# Antibody contacts with an NLRC4 fragment

The target was a sequence from isoform 4 of NLR family CARD domain-containing protein 4 (NLRC4), an inflammasome protein of innate immunity. The site was largely helical, with charged and hydrophobic side chains side by side.

Target sequence: MNFIKDNSRALIQRMGMTVIKQITDDLFVWNVLNREEVNIICCEKVEQDAARGIIHMILKKGSESCNLFLKSLKEWNYPLFQDLNGQSLLTA

Starting antibody Fv: VH: EVQLQESGPGLVQPSQSLSITCTVSGFSLDGYAIHWVRQSPGKGLEWLGVIRSDDFANYNAAFISRLSISKDNSKSQVFFKMNSLQTNDTAIYFCVRAVGLPRAMDYWGQGTLVTVSA VL: DVLMTQTPLSLPVSLGDQASISCRSSQTLLGFSGYNYLEWYLQKPGQSPKLLIYKASNRASGVPDRFSGSGSGTDFTLKISRVEAADLGVYYCFQTSTGPFTFGGGTKLEIK

All structures and binding effects here were model predictions, and experiments might show otherwise. Numbering runs sequentially along each chain, without an antibody numbering scheme. Antibody residues are labelled heavy or light, and unlabelled residues belong to the target.

## CDR-H1, CDR-H3 and the loops facing target Asp25

Round 1 combined heavy D30F and light S33R, which sharply reduced predicted binding. Heavy Asp30 in CDR-H1 had only grazed Lys71, whereas light Ser33 in CDR-L1 had hydrogen-bonded to Asp25 through both backbone and side chain. The variant could not be placed reliably. Arginine may have been too long for the serine's niche, but neither edit was isolated.

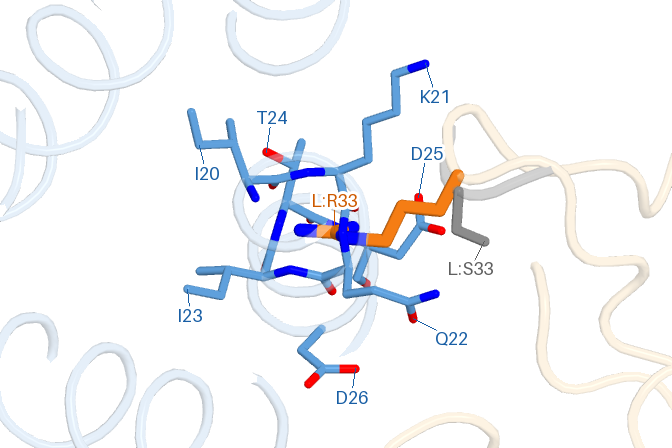
Light S33R overlaid on the earlier pose near target Gln22 and Asp25, with the old side chain gray, the new one orange and target residues blue. In every panel, a dashed line is a polar contact in that particular model; the text counts only contacts that most of the models share.

When heavy V99K was introduced in round 2, predicted binding held steady. Neither valine nor lysine at this CDR-H3 position made lasting contact with the target, and the starting design remained the current lead.

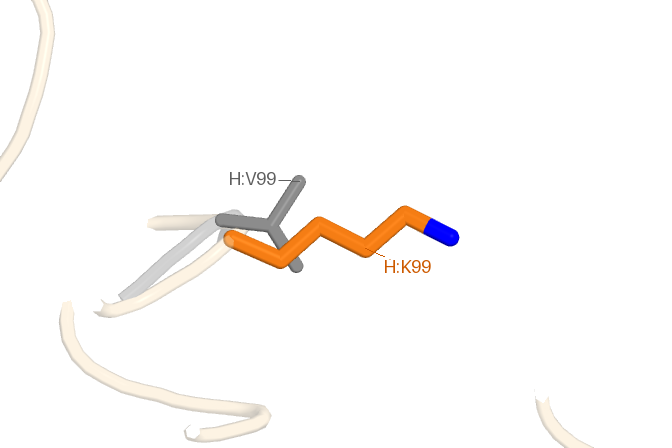
Heavy V99K, with no target residue close enough to be drawn.

With light G31E and Y37F in round 3, the target was expected to be held far more weakly. No dependable pose emerged. Both edits bordered Asp25: phenylalanine lacked the hydroxyl through which light Tyr37 had bonded to it, and glutamate brought a like charge nearby. Either could have been responsible.

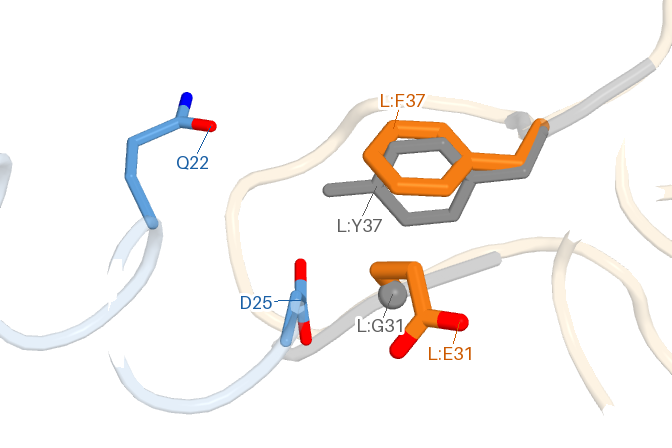
Light G31E and Y37F overlaid on the earlier pose, with target Gln22 and Asp25.

Round 4 paired light Y37M with T96I and greatly reduced modelled binding. Methionine removed both the ring and the hydroxyl that had met Asp25, while light Thr96 in CDR-L3 had merely brushed Val29. The pose was again uncertain. These two rounds suggested that the tyrosine mattered, although it was never changed alone.

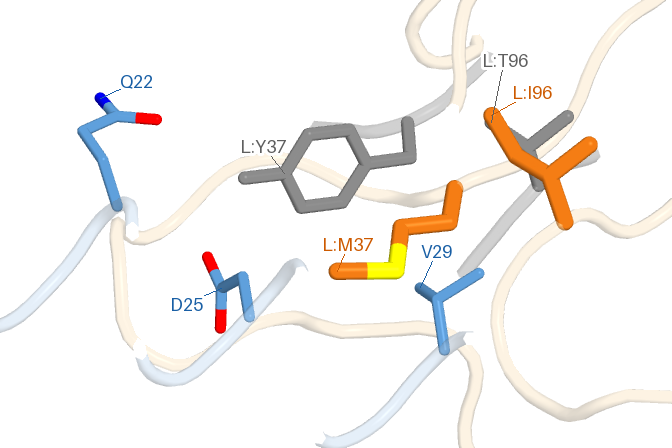
Light Y37M and T96I with target Gln22, Asp25 and Val29.

## Around target Val29 and Trp30

When heavy N58I entered the current lead in round 5, computed binding changed little. Isoleucine in CDR-H2 rested against Trp30 and Asn31, which asparagine had scarcely reached. However, heavy Asp54 now lay near the like-charged Glu64, possibly offsetting the extra packing. The edit was not kept.

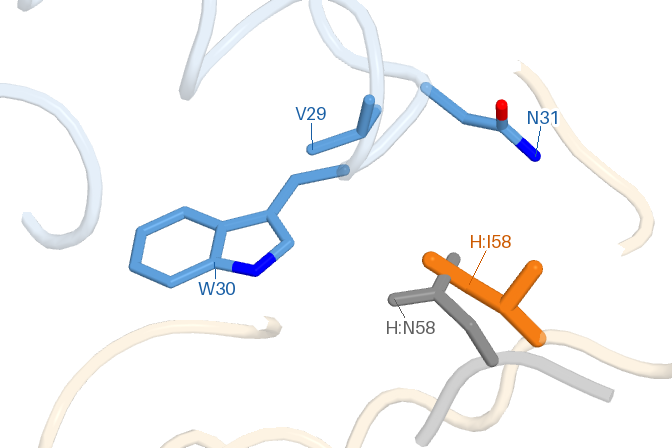
Heavy N58I with target Val29, Trp30 and Asn31.

With heavy P102L in round 6, the target was predicted to be held more tightly. Proline in CDR-H3 had contacted Val29 and Trp30, whereas leucine met only Trp30. That tryptophan gained heavy Trp47 and light Phe101 as neighbors and lost heavy Arg52. A more hydrophobic setting for its ring may have explained the gain, and this variant became the current lead.

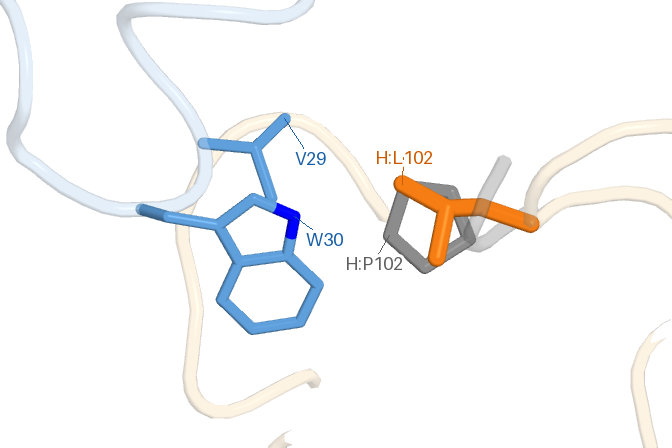
Heavy P102L with target Val29 and Trp30.

Light G99M, in round 7, left predicted binding essentially as it was. Glycine in CDR-L3 had formed a backbone-to-backbone hydrogen bond with Val29, while methionine only skimmed Val29 and Trp30. Heavy Leu102 gained contact with Val29, but heavy Trp47 and light Phe101 left Trp30. These and other exchanges apparently balanced, and the edit was set aside.

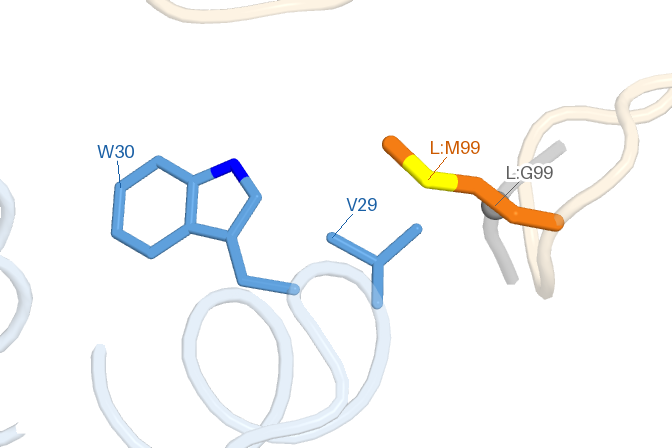
Light G99M with target Val29 and Trp30.

When heavy N58V and R103L were introduced in round 8, predicted binding declined steeply. Heavy Asn58 had lain against Trp30, and heavy Arg103 in CDR-H3 had formed a salt bridge with Asp26 that leucine could not replace. No reliable pose was found. Because heavy position 58 had earlier tolerated isoleucine, the lost charge was the likelier, though unproven, cause.

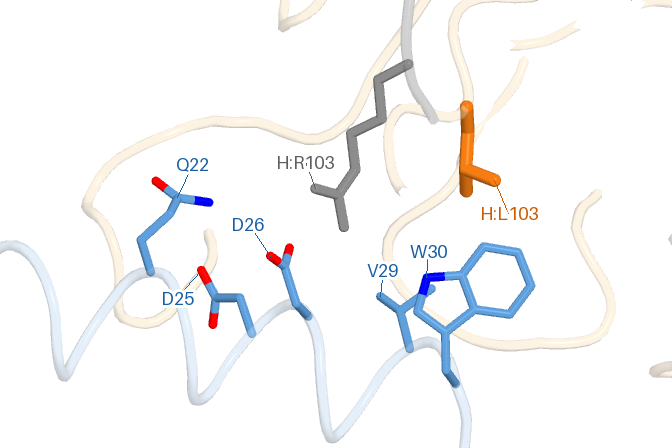
Heavy R103L with target Asp26, Val29 and Trp30.

## The light-chain loops and neighboring CDR-H3

With light T98W in round 9, the target was expected to be held much more weakly. Threonine had sat at the fringe of Phe28 and Val29, and the variant had no convincing pose. The bulky indole ring probably did not fit this part of CDR-L3.

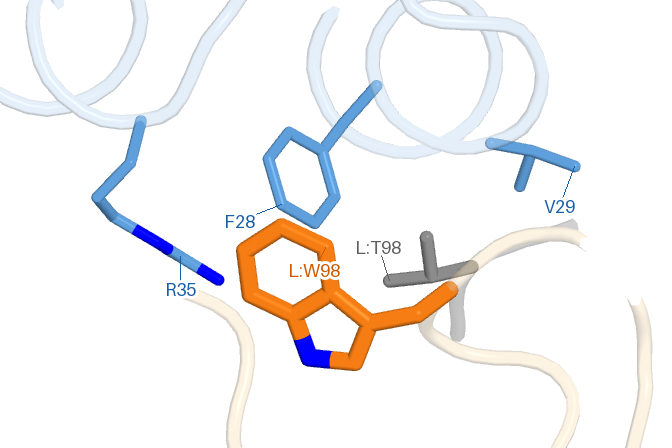
Light T98W overlaid on the earlier pose, with target Phe28, Val29 and Arg35.

Light F32E, in round 10, severely reduced modelled binding. The phenylalanine had nestled among Lys21, Thr24, Ile41 and Cys42, with its backbone bonded to Asp25. The glutamate variant could not be positioned with confidence. A carboxylate was probably a poor match for this largely nonpolar patch beside an acidic residue, even with Lys21 nearby.

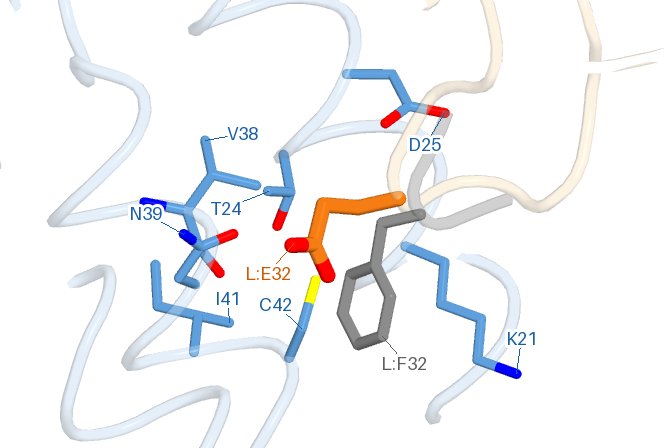
Light F32E overlaid on the earlier pose, with target Lys21, Thr24, Asp25, Ile41 and Cys42.

When light G31L and G99M were introduced together in round 11, predicted binding improved. Leucine lay against Asp25 and Phe28, where glycine had only grazed Asp25. Methionine traded the backbone bond to Val29 for packing against Trp30, which regained heavy Arg52 but lost heavy Trp47 and Leu102. Since light G99M alone had been neutral, the leucine probably drove the gain by covering Phe28, though the edits may have cooperated. Both were carried forward.

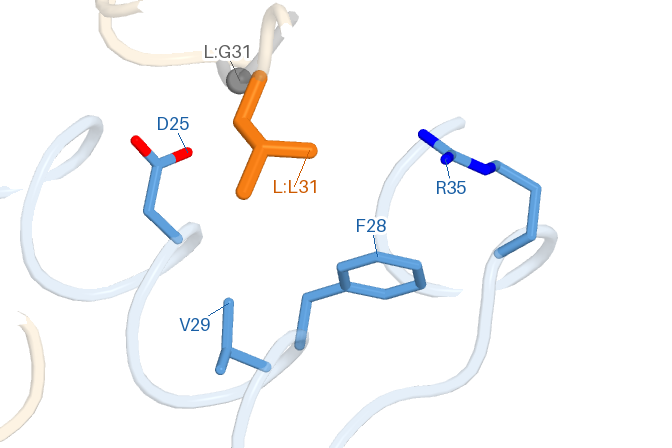
Light G31L with target Asp25, Phe28, Val29 and Arg35.

Round 12 revisited heavy V99K in the current lead, and the target was predicted to be held more tightly. The position still had no persistent target contact, and heavy Leu101 lost a backbone hydrogen bond to Glu75. The contacts explained neither the gain nor the difference from round 2. The edit was retained.

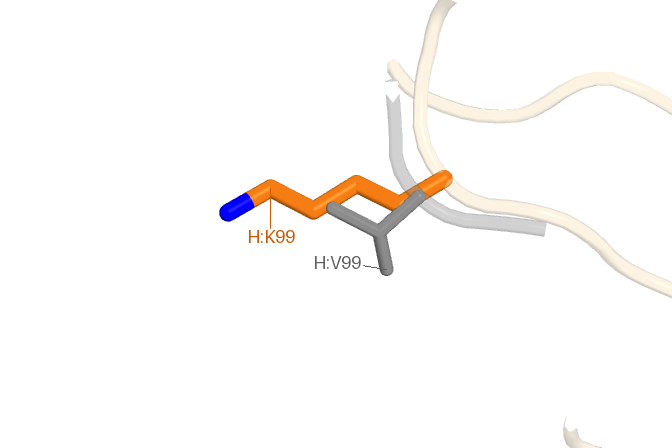
Heavy V99K in the round 12 variant, with no target residue within drawing range.

Light F32W, in round 13, left computed binding about the same. Tryptophan preserved the phenylalanine's contacts, including the backbone bond to Asp25, and extended to Met17, Ile20 and Ile41. The patch evidently accepted a larger aromatic ring without rewarding it, so phenylalanine stayed.

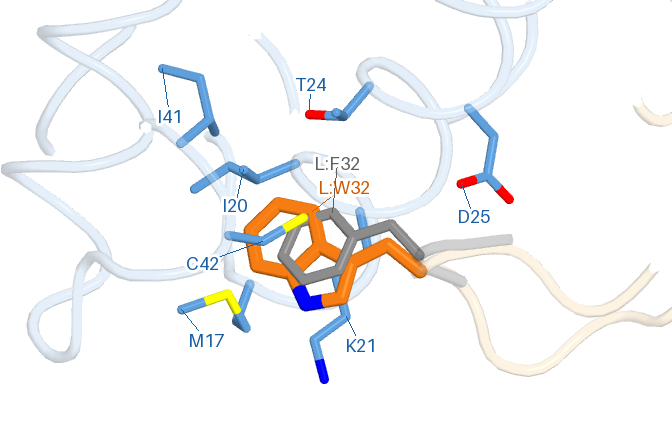
Light F32W with target Met17, Ile20, Lys21, Thr24, Ile41 and Cys42.

When light L31G accompanied F32W in round 14, predicted binding fell markedly. Tryptophan made the same contacts as in round 13, but glycine lost Phe28 and scarcely reached Asp25. The pose shifted, and heavy Val50, Arg52 and Asn58 all parted from Trp30. Because light F32W alone had been neutral, the result pointed to light Leu31, which may have steadied the whole Fv on the site.

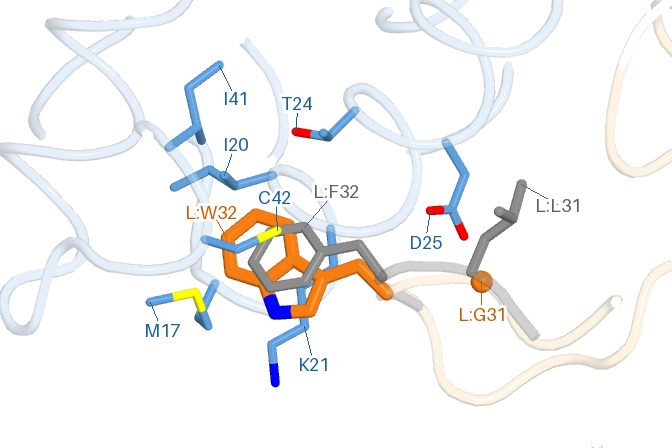
Light L31G and F32W with target Met17, Lys21, Asp25 and Cys42.

With light T98Q in round 15, the target was expected to be held about equally tightly. Glutamine made fuller contact with Phe28 than threonine had, to no clear benefit, and was not adopted. Unlike tryptophan, its slim, flexible side chain apparently fitted the available space.

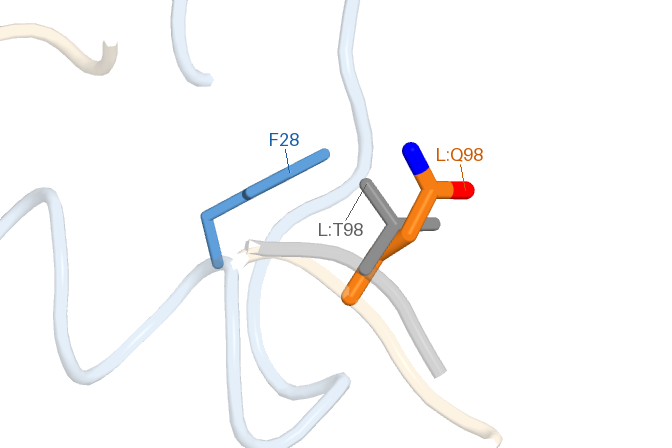
Light T98Q with target Phe28.

## The heavy chain between target Trp30 and Lys71

Round 16 combined heavy S53N and L101A, which reduced predicted binding. Asparagine in CDR-H2 lost the serine's hydrogen bond to Lys71. Heavy Leu101 had spanned Asp26, Trp30, Leu68, Lys71 and Ser72, whereas alanine kept only the Trp30 packing, and its backbone bonded to Glu75 instead of Trp30. Heavy Arg103 also left Trp30. Either edit could have contributed, and neither was kept.

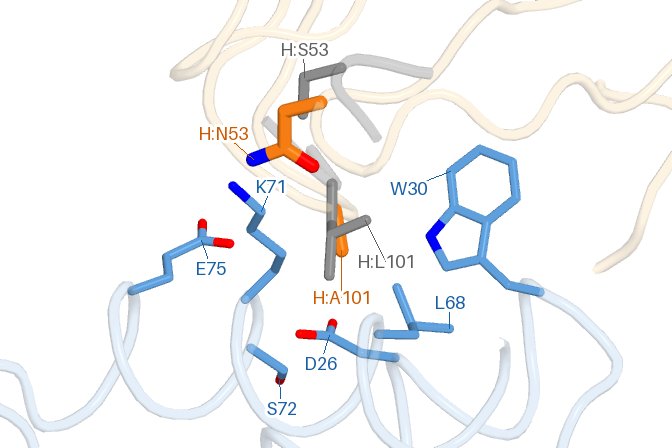
Heavy S53N and L101A with target Trp30, Leu68, Lys71 and Glu75.

When heavy L101P was introduced in round 17, modelled binding declined. Proline touched only Trp30 and, lacking an amide hydrogen, could not donate a backbone hydrogen bond. Heavy Arg103 lost its Asp26 salt bridge and its packing with Val29 and Trp30, which new contacts from heavy Arg52 and Leu102 apparently did not offset. As with alanine, the likely shortcoming was a side chain too short to reach Leu68 and Lys71.

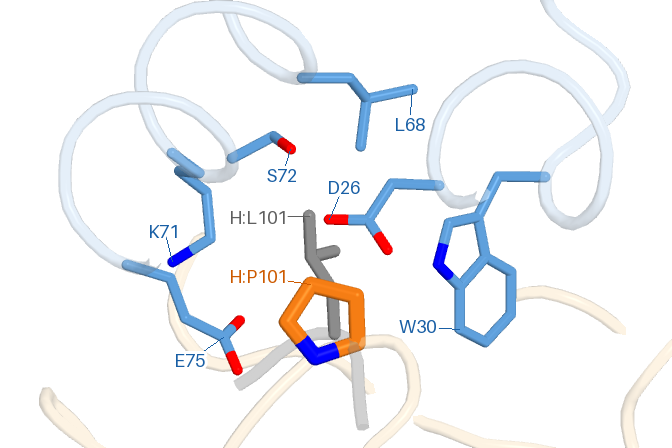
Heavy L101P with target Asp26, Trp30, Leu68 and Lys71.

## The interface as a whole

The best design was the round 12 variant, carrying heavy V99K and P102L and light G31L and G99M. It was predicted to bind far better than the starting Fv, and its interface was modelled with confidence.

Final Fv: VH: EVQLQESGPGLVQPSQSLSITCTVSGFSLDGYAIHWVRQSPGKGLEWLGVIRSDDFANYNAAFISRLSISKDNSKSQVFFKMNSLQTNDTAIYFCVRAKGLLRAMDYWGQGTLVTVSA VL: DVLMTQTPLSLPVSLGDQASISCRSSQTLLLFSGYNYLEWYLQKPGQSPKLLIYKASNRASGVPDRFSGSGSGTDFTLKISRVEAADLGVYYCFQTSTMPFTFGGGTKLEIK

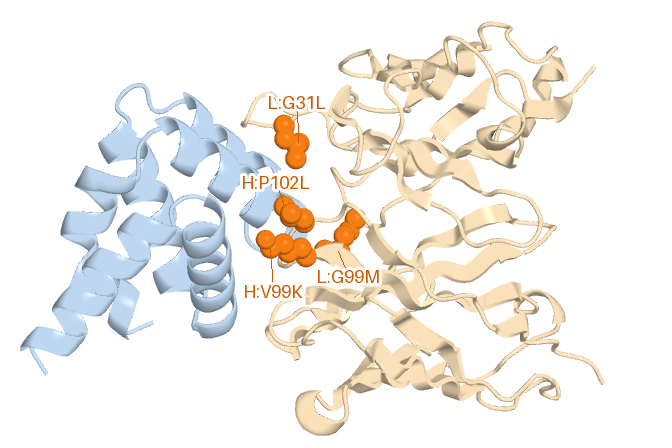
The final complex, with the target pale blue, the antibody pale orange and side chains that differ from the start as orange spheres.

The predictions favored a binder that surrounded Trp30 and satisfied the acidic pair Asp25 and Asp26. Trp30 was met by heavy Val50, Arg52, Asn58, Leu101 and Arg103 and by light Met99, with heavy Leu101 also supplying the hydrophobic reach to Leu68 and Lys71. Asp25 took hydrogen bonds from the hydroxyls of light Ser33 and Tyr37, Asp26 paired with heavy Arg103, and Lys71 bonded to heavy Ser53. Support for these polar side chains came mainly from paired edits. Beside them, the models preferred leucine at light 31 over Phe28 and an aromatic ring at light 32 against Lys21, Thr24 and Cys42. Heavy Lys99 and Leu102 had each improved predicted binding, although neither was among the final contacts.

The predictions argued against an acid at light 32, tryptophan at light 98, a return to glycine at light 31, a short side chain at heavy 101, and removal of the polar partners of Asp25 and Asp26. Extra contact alone, as at heavy 58 and light 32 and 98, brought no clear predicted gain.